The target was a DUF2141 domain-containing protein from Algoriphagus, modelled with this sequence: MNKNIFLLIISFLFGWSAFGQNTHNLTLEVKSIKKVVGNISICIVTEKGDFLERCKIGRNVPIESKDFFVVFEDLPADTYAISIFHDEDSNGKLNMGKLVPIPTEKYGFSNNPSSAFGPPTFEECLFKLDKDMIIAIDL

The starting design was a 74-residue minibinder: MSEKLKELLEEERFLLLKKFMYFDFLRNARKFLKSGEITKEEFEEFKKAHDEKWDKKEKKYKKVRKEIEEELAQ

Modelled complex:
């Protein structure tokens, strides 16, 4: 067997697999779930132009208890912003209330920014994923 | 499901989220008015700007809903 060729092949394969070394697991905890019904709709973006407009990574996760955790495995190291809402009817829509014209569904953002009088900015919601980490978002 | 329908449903989702947020913004402004943290003039100025943004979102939402219904009817 030609050991020089074998070593070159191994080195080449290990070199290519190094692209995956800069990824991390992100665990999202959603706090203050009031009703164990419907889904949490999750949207993760990396660009300002997508914030509150499109999802880069989207997931709808059923709520089975008030202890709610979702793992996003092997995300590239990057800066991310997350928005969530509680979709109580599982229809993929925020509920505007049929009998009461008051929104009944909750929403939240990474870093839990103050947004009492206006939408949070993309910059307020940014966090750096540079290790395996847990992010908590309050509804 | 078509790609157009997927895009419309995503657009609807974010329009609804924004409408919910804007409802809360006005509710919070009303609380600040009641507590005296802002004046009536400050509240009226806030409400006027707020209602203009709300009306634009409502108009866009109705358009997106119509396009979704047309897509589903195909």
């Amino acid at each position: 067997m030609n050991k020089n060729i074998f070593l070159l092949i191994i080195s080449f394969l290990f070199g290519w697999s190094a692209f995956g070394q800069n990824t991390h697991n992100l665990t999202l905890e959603v706090k203050s779930i009031k009703k164990v019904v419907g889904n949490i709709s999750i949207c993760i973006v990396t660009e300002k132009g997508d914030f509150l407009e499109r999802c880069k990574i989207g997931r709808n996760v059923p709520i089975e208890s008030k202890d709610f955790f979702v793992v996003f495995e092997d995300l590239p190291a990057d800066t991310y912003a997350i928005s969530i809402f509680h979709d109580e009817d599982s229809n993929g829509k925020l509920n505007m209330g049929k009998l009461v014209p008051i929104p009944t569904e909750k929403y939240g953002f990474s870093n839990n920014p103050s947004s009492a009088f206006g939408p949070p900015t993309f910059e307020e919601c940014l966090f750096k994923l540079d290790k395996d980490m847990i992010i908590a978002i309050d509804l | 499901m078509s790609e157009k329908l997927k895009e419309l449903l995503e657009e609807e989702r974010f329009l609804l989220l924004k409408k919910f947020m804007y409802f809360d913004f006005l509710r919070n402004a009303r609380k600040f008015l009641k507590s005296g943290e802002i004046t009536k003039e400050e509240f009226e100025e806030f409400k006027k700007a707020h209602d203009e943004k709300w009306d634009k979102k409502e108009k866009k939402y109705k358009k997106v809903r119509k396009e979704i219904e047309e897509e589903l009817a195909q």

The site on the target combined strand residues, including C43, F85, Y107 and F109, with loops spanning L52 to C55, I102 to E105 and S115 to P119. The binder laid its first helix across this surface. Binder F14 sat against target C43 and the L52 loop, while binder L17, F20 and M21 gathered around target Y107. Further along, binder F25, N28, A29 and F32 met target F117, as did F46 from the second helix. All structures and binding effects described here came from computation, not experiment.

The first round combined E10K, L16K, A29Y and F32H, and the variant showed a large predicted loss in affinity against the starting design. It could not be placed reliably on the target, so its new contacts were unknown. Binder L16 had rested against target K93, where a lysine would bring like charges together, and binder A29 and F32 had lain against target F117. Charge repulsion or disturbed packing could each have contributed.

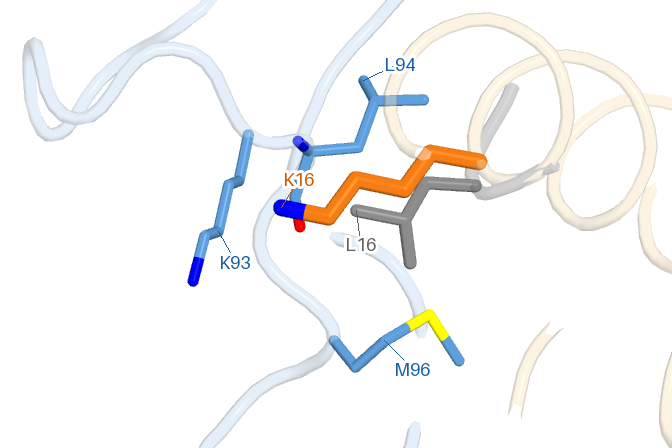
L16K, overlaid on the earlier pose near target K93, L94 and M96, with the old side chain gray, the new one orange and target residues blue. Throughout, dashed lines are the polar contacts of just the one model drawn; the description keeps to bonds found in a majority of the models.

With L16F, F25V, N28L and F46L, the binder was predicted to bind far less tightly. Again no dependable pose emerged. Binder F25 had covered target A116 to P119, and binder N28 had hydrogen-bonded to the backbone of target A116. Valine offers much less surface than phenylalanine, and a leucine side chain cannot make that bond.

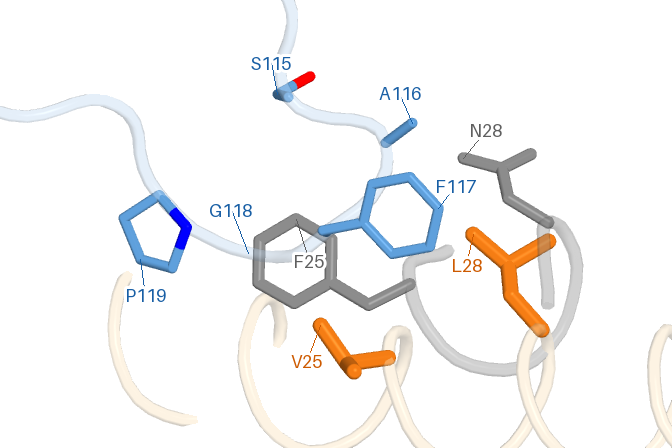
F25V and N28L beside the target loop from S115 to P119.

Once E10R, F25H, F32H and F46L were in place, modelled binding was much worse. Binder H25 hydrogen-bonded to the backbone of target G118, but neither it nor binder H32 or L46 held target F117, which suggested that a polar contact was poor compensation for aromatic packing. Binder R10 also lost the glutamate's bond to the backbone of target C55.

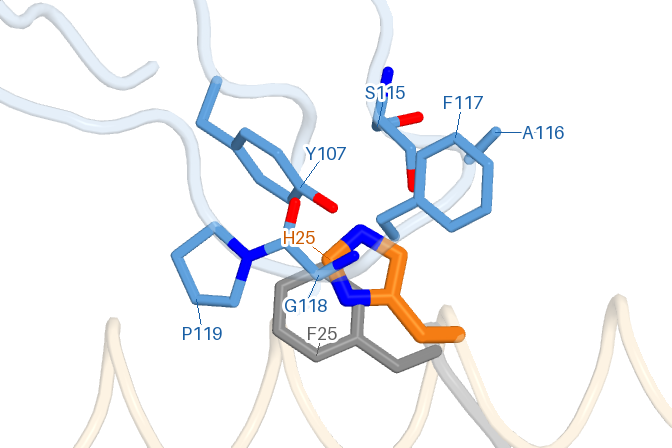
F25H with target Y107 and S115 to P119.

Variant K18I with M21F gave a large computed drop in affinity. Binder I18 lay against target L52 and F85, without the lysine's backbone bond to L52 or its salt bridge to target E53. Binder F21 kept the methionine's partners and added target L52 and F85, but the pose moved and binder E10 lost its contacts. The rigid ring may have displaced the helix.

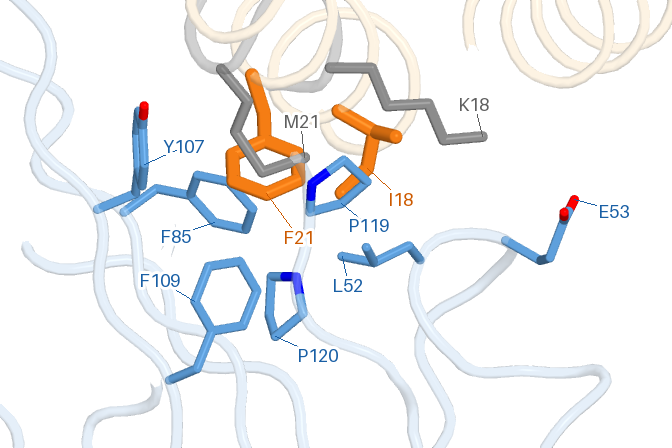
M21F and K18I among target L52, E53, F85, Y107 and F109.

With E10A, E12N, K18A and F20M, the binder appeared in the model to bind less tightly. The two alanines gave up the polar links to the target's L52 to C55 loop, and binder N12 made no lasting contact. In a shifted pose, binder M20 retained target P103, E105 and Y107 and reached F85, but left L94 and M96. The starting design remained the running best.

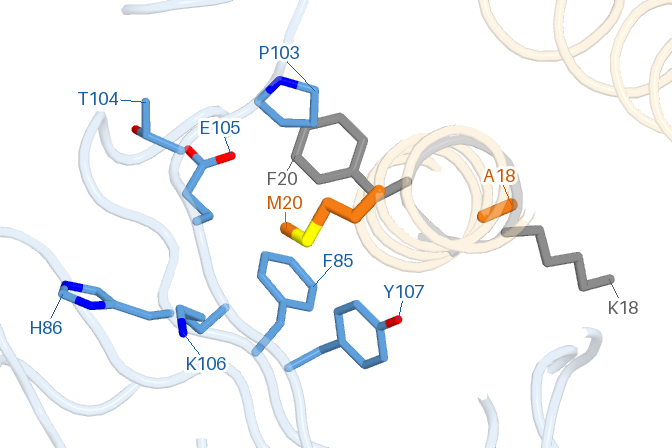
F20M and K18A, shown with target F85 and P103 to Y107.

Carrying F14L and R65Q, the binder was expected to bind better, and this variant became the running best. Binder L14 reached the same target residues as the phenylalanine, C43 and L52 to C55, while binder L16 and L17 gained contact with target F85. On the second helix, Q65 removed a positive charge that had sat near target K93. A closer fit or relief of repulsion could explain the gain.

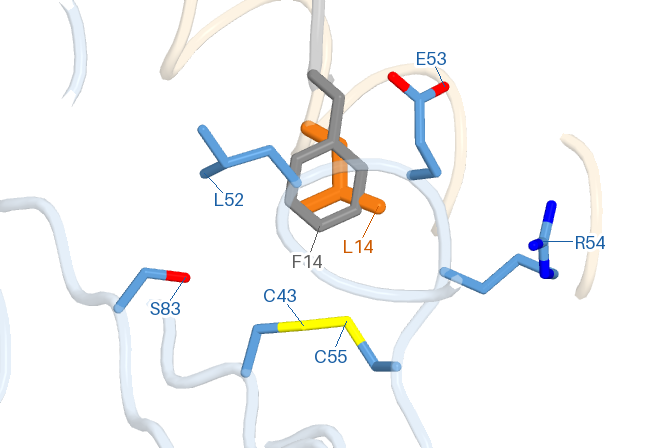
F14L against target C43 and L52 to C55.

The next variant, L17A, N28L, F46L and Y61W, showed a large predicted loss in affinity against this new running best. No credible complex was obtained. Binder L17 had bridged target F85 and Y107, a gap alanine would probably leave unfilled, and N28L and F46L again altered the binder's contacts around target F117. Binder Y61 had made no stable contact.

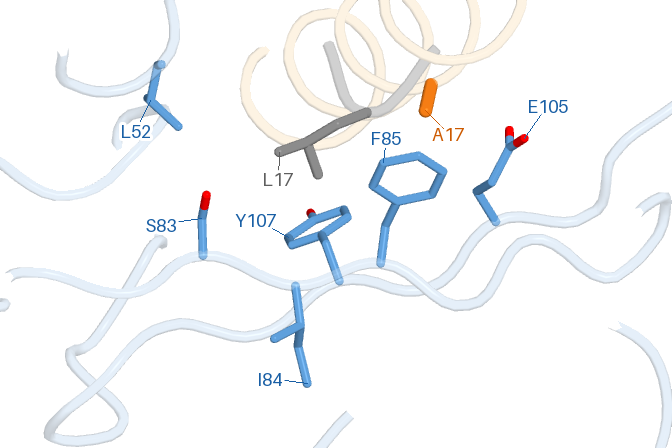
L17A near target L52, F85 and Y107.

With R13L, D24T, N28R and E69P, the binder was predicted to bind far more weakly. Binder R28 preserved the asparagine's contacts, and binder L13 added target S41 to F85. Binder T24, however, still touched target Y107 without the aspartate's hydrogen bond. That missing bond was one possible cause; another was the proline, which lay away from the interface but could distort the second helix.

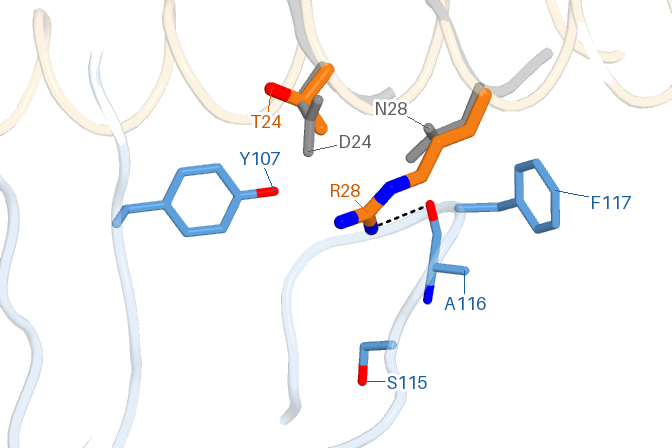
N28R and D24T beside target Y107, A116 and F117.

When F20S, M21V, F46A and E69I were introduced, modelled binding was much poorer. Binder S20 kept only target Y107, V21 stayed near target Y107 and F109, A46 lost target F117, and I69 met target M96. The pose changed, drawing binder F25 off target A116 and P119. Shrinking several hydrophobic side chains together probably left too little surface buried.

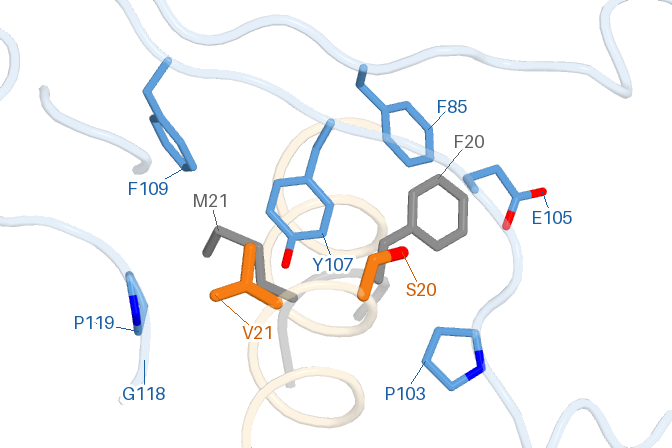
M21V and F20S among target F85, P103, Y107, F109 and P119.

Variant F25A with F32H brought a large computed loss in affinity. Binder F25 had spanned target S115 to P119, whereas the alanine reached only F117. Binder H32 still met target F117, though binder A29 no longer did. The missing ring at position 25 was therefore the likelier cause, although it was not tested alone.

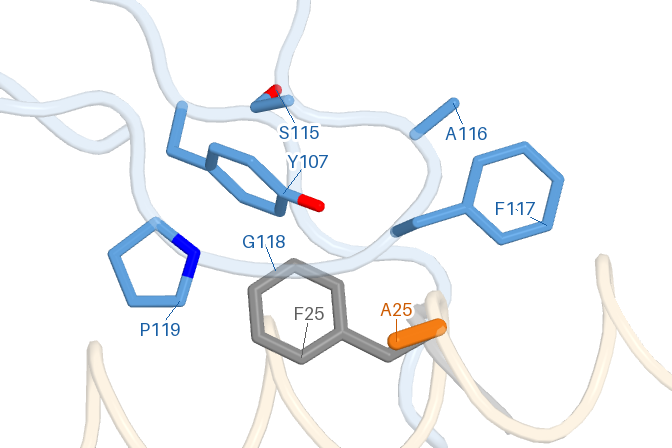
F25A facing target Y107 and S115 to P119.

With L16F, F25Y, A29L and F46V, the binder appeared in the model to bind much less tightly. Binder F16 added target L94 to F85, but in an altered pose binder Y25 retained only target F117, and L29 and V46 lost it. Tyrosine's hydroxyl or the extra bulk at position 29 may have kept the helix from seating against the loop.

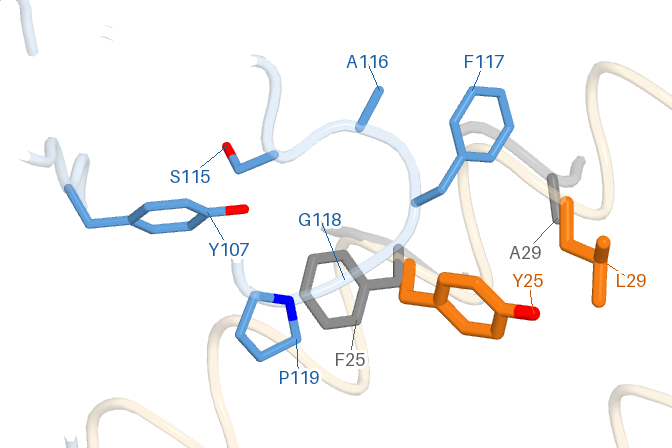
F25Y and A29L alongside target S115 to P119.

Bearing K19R and F25L, the binder was expected to bind far worse. Binder R19 lost the lysine's contact with target M96. Binder L25 reached only target F117 and G118, and binder N28 and A29 both came away from F117. Hydrophobicity alone seemed insufficient at position 25, where a flat ring may be needed to lie along the loop.

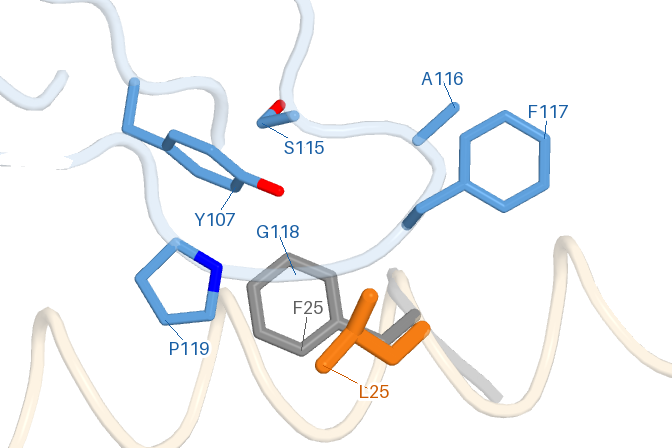
F25L with target Y107 and S115 to P119.

The combination of L14V, F23T, F25W and F46Q gave a large predicted fall in affinity. Binder V14 no longer reached target C43 or C55, T23 left target I102 and P103, and Q46 left target F117. Binder W25, despite its size, touched only target F117. New hydrogen bonds from binder R13 to target S41 and N60 apparently did not offset so much lost packing.

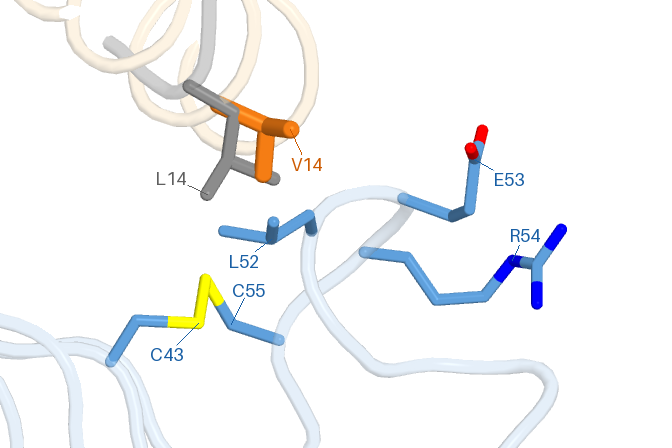
L14V against target C43 and L52 to C55.

With E12Q and M21F, the binder was predicted to bind far less tightly, and its pose could not be established. Binder E12 had made no persistent contact, whereas binder M21 had nestled against target Y107, F109 and P119. Together with the earlier M21F variant, this suggested that the hollow suited a flexible chain better than a ring.

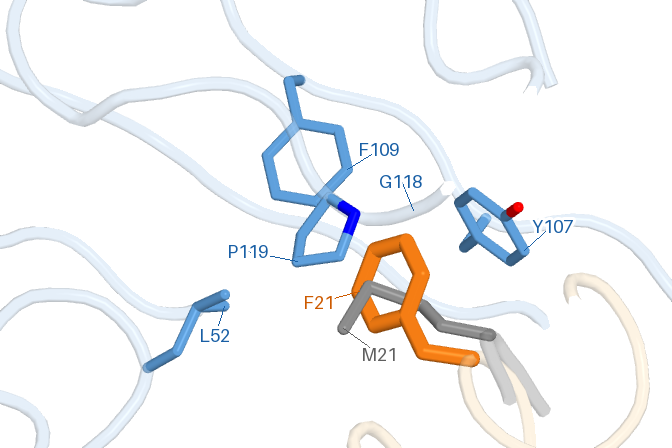
M21F among target Y107, F109 and P119.

After E10S, L16F, F32Q and Q65R, modelled binding was much weaker. Binder S10 only grazed target C55, losing the backbone bond, and binder R65 returned a positive charge to the vicinity of target K93. Binder F16 lay against target F85 and K93. Although binder Q32 still met target F117, binder N28 lost it and binder F25 lost target A116, so the grip on that loop seemed to have loosened.

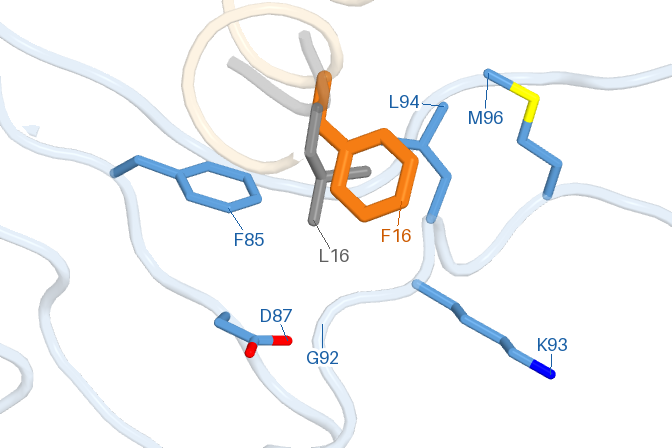
L16F near target F85, K93 and L94.

Variant E11R, L16F, K18V and F20V gave a predicted gain in affinity and became the running best. Binder E11 had made no lasting contact, but the arginine formed a salt bridge and a backbone hydrogen bond with target E53 and lay along target R54 despite their like charges. Binder V18 gave up the lysine's polar bonds and sat against target L52 and F85. The helix shifted: binder E10, F16 and V20 largely left the interface, while binder L14 and M21 gained target F85. Plausibly, the arginine took over the pairing with target E53, which the K18I and K18A variants had left unreplaced, though no mutation was isolated.

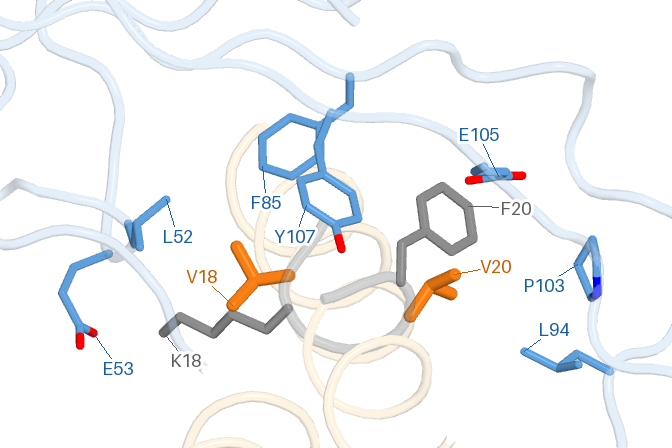
F20V and K18V with target L52, E53, F85, E105 and Y107.

With E10Y and M21I, the binder appeared in the model to bind much less tightly than the new running best. Binder Y10 gained contacts with target C55 and G58, while binder I21 exchanged target F85 for G118 and P119. The pose moved, and binder R11 lost both its bonds to target E53. Either the tyrosine or the branched isoleucine could have pushed the helix out of position.

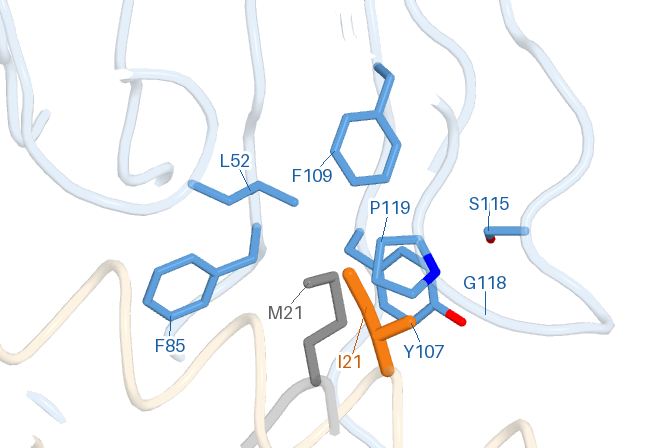
M21I among target F85, Y107, F109, G118 and P119.

With L14V and R27G in place, the binder was expected to bind worse. Binder V14 touched target L52 to R54 but, as before, fell short of C43, and it also lost F85. Binder G27 gave up the arginine's hydrogen bond to target T104, and glycine tends to destabilize helices. The pose also shifted, breaking the backbone bond between binder R11 and target E53.

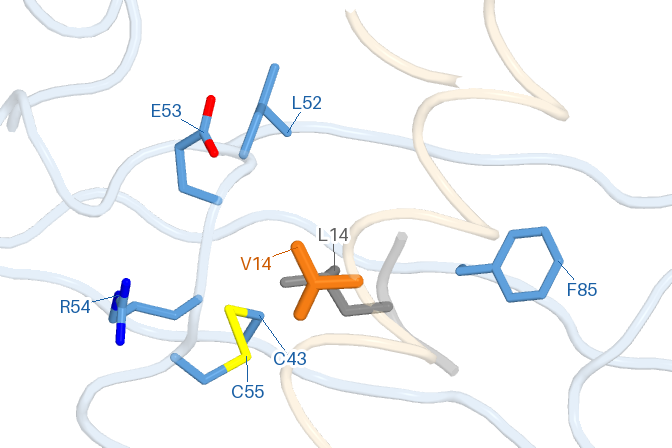
L14V beside target C43, L52 to C55 and F85.

The best design overall came from the sixteenth round and carried E11R, F14L, L16F, K18V, F20V and R65Q. Its predicted affinity exceeded that of the starting design, and its interface was modelled with confidence. Its sequence was: MSEKLKELLERERLLFLVKVMYFDFLRNARKFLKSGEITKEEFEEFKKAHDEKWDKKEKKYKKVQKEIEEELAQ

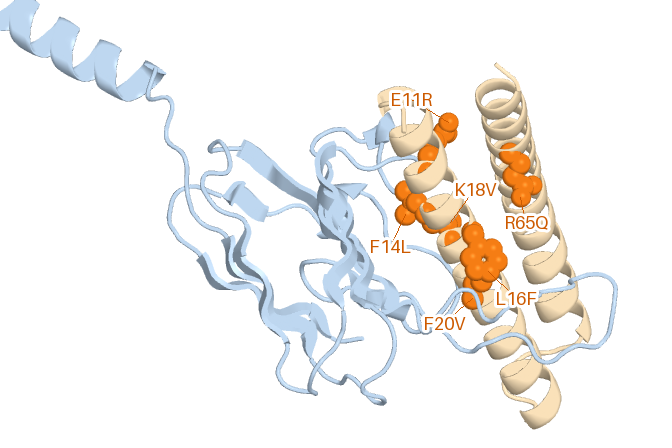
The final complex, with the target pale blue, the binder pale orange and side chains that differ from the start as orange spheres.

Taken together, the predictions favored a helix with a hydrophobic middle and a hold on the target loop at either end. In the middle, binder L14, L17, V18 and M21 surrounded target F85. Position 14 appeared to need the reach of leucine to meet target C43, and position 21 a flexible, unbranched methionine against target Y107 and F109. At one end, phenylalanine at binder position 25 covered target A116 to P119, with a small A29 and aromatic F32 and F46 around target F117. At the other, positive side chains suited target E53, which paired with binder R11, K57 and K60. Hydrogen bonds from binder D24 to target Y107, binder R27 to target T104 and binder N28 to the target A116 backbone completed the interface.

The predictions argued against replacing binder F25, putting rings or branched residues at position 21, shortening L14 or L17, or losing packing on target F117, and more tentatively against positive charge near target K93. Binder positions 10, 16 and 20 mattered less once the helix had shifted. Because every round changed several residues, these preferences remained inferences, best supported at positions 21 and 25, where varied replacements consistently accompanied large predicted losses.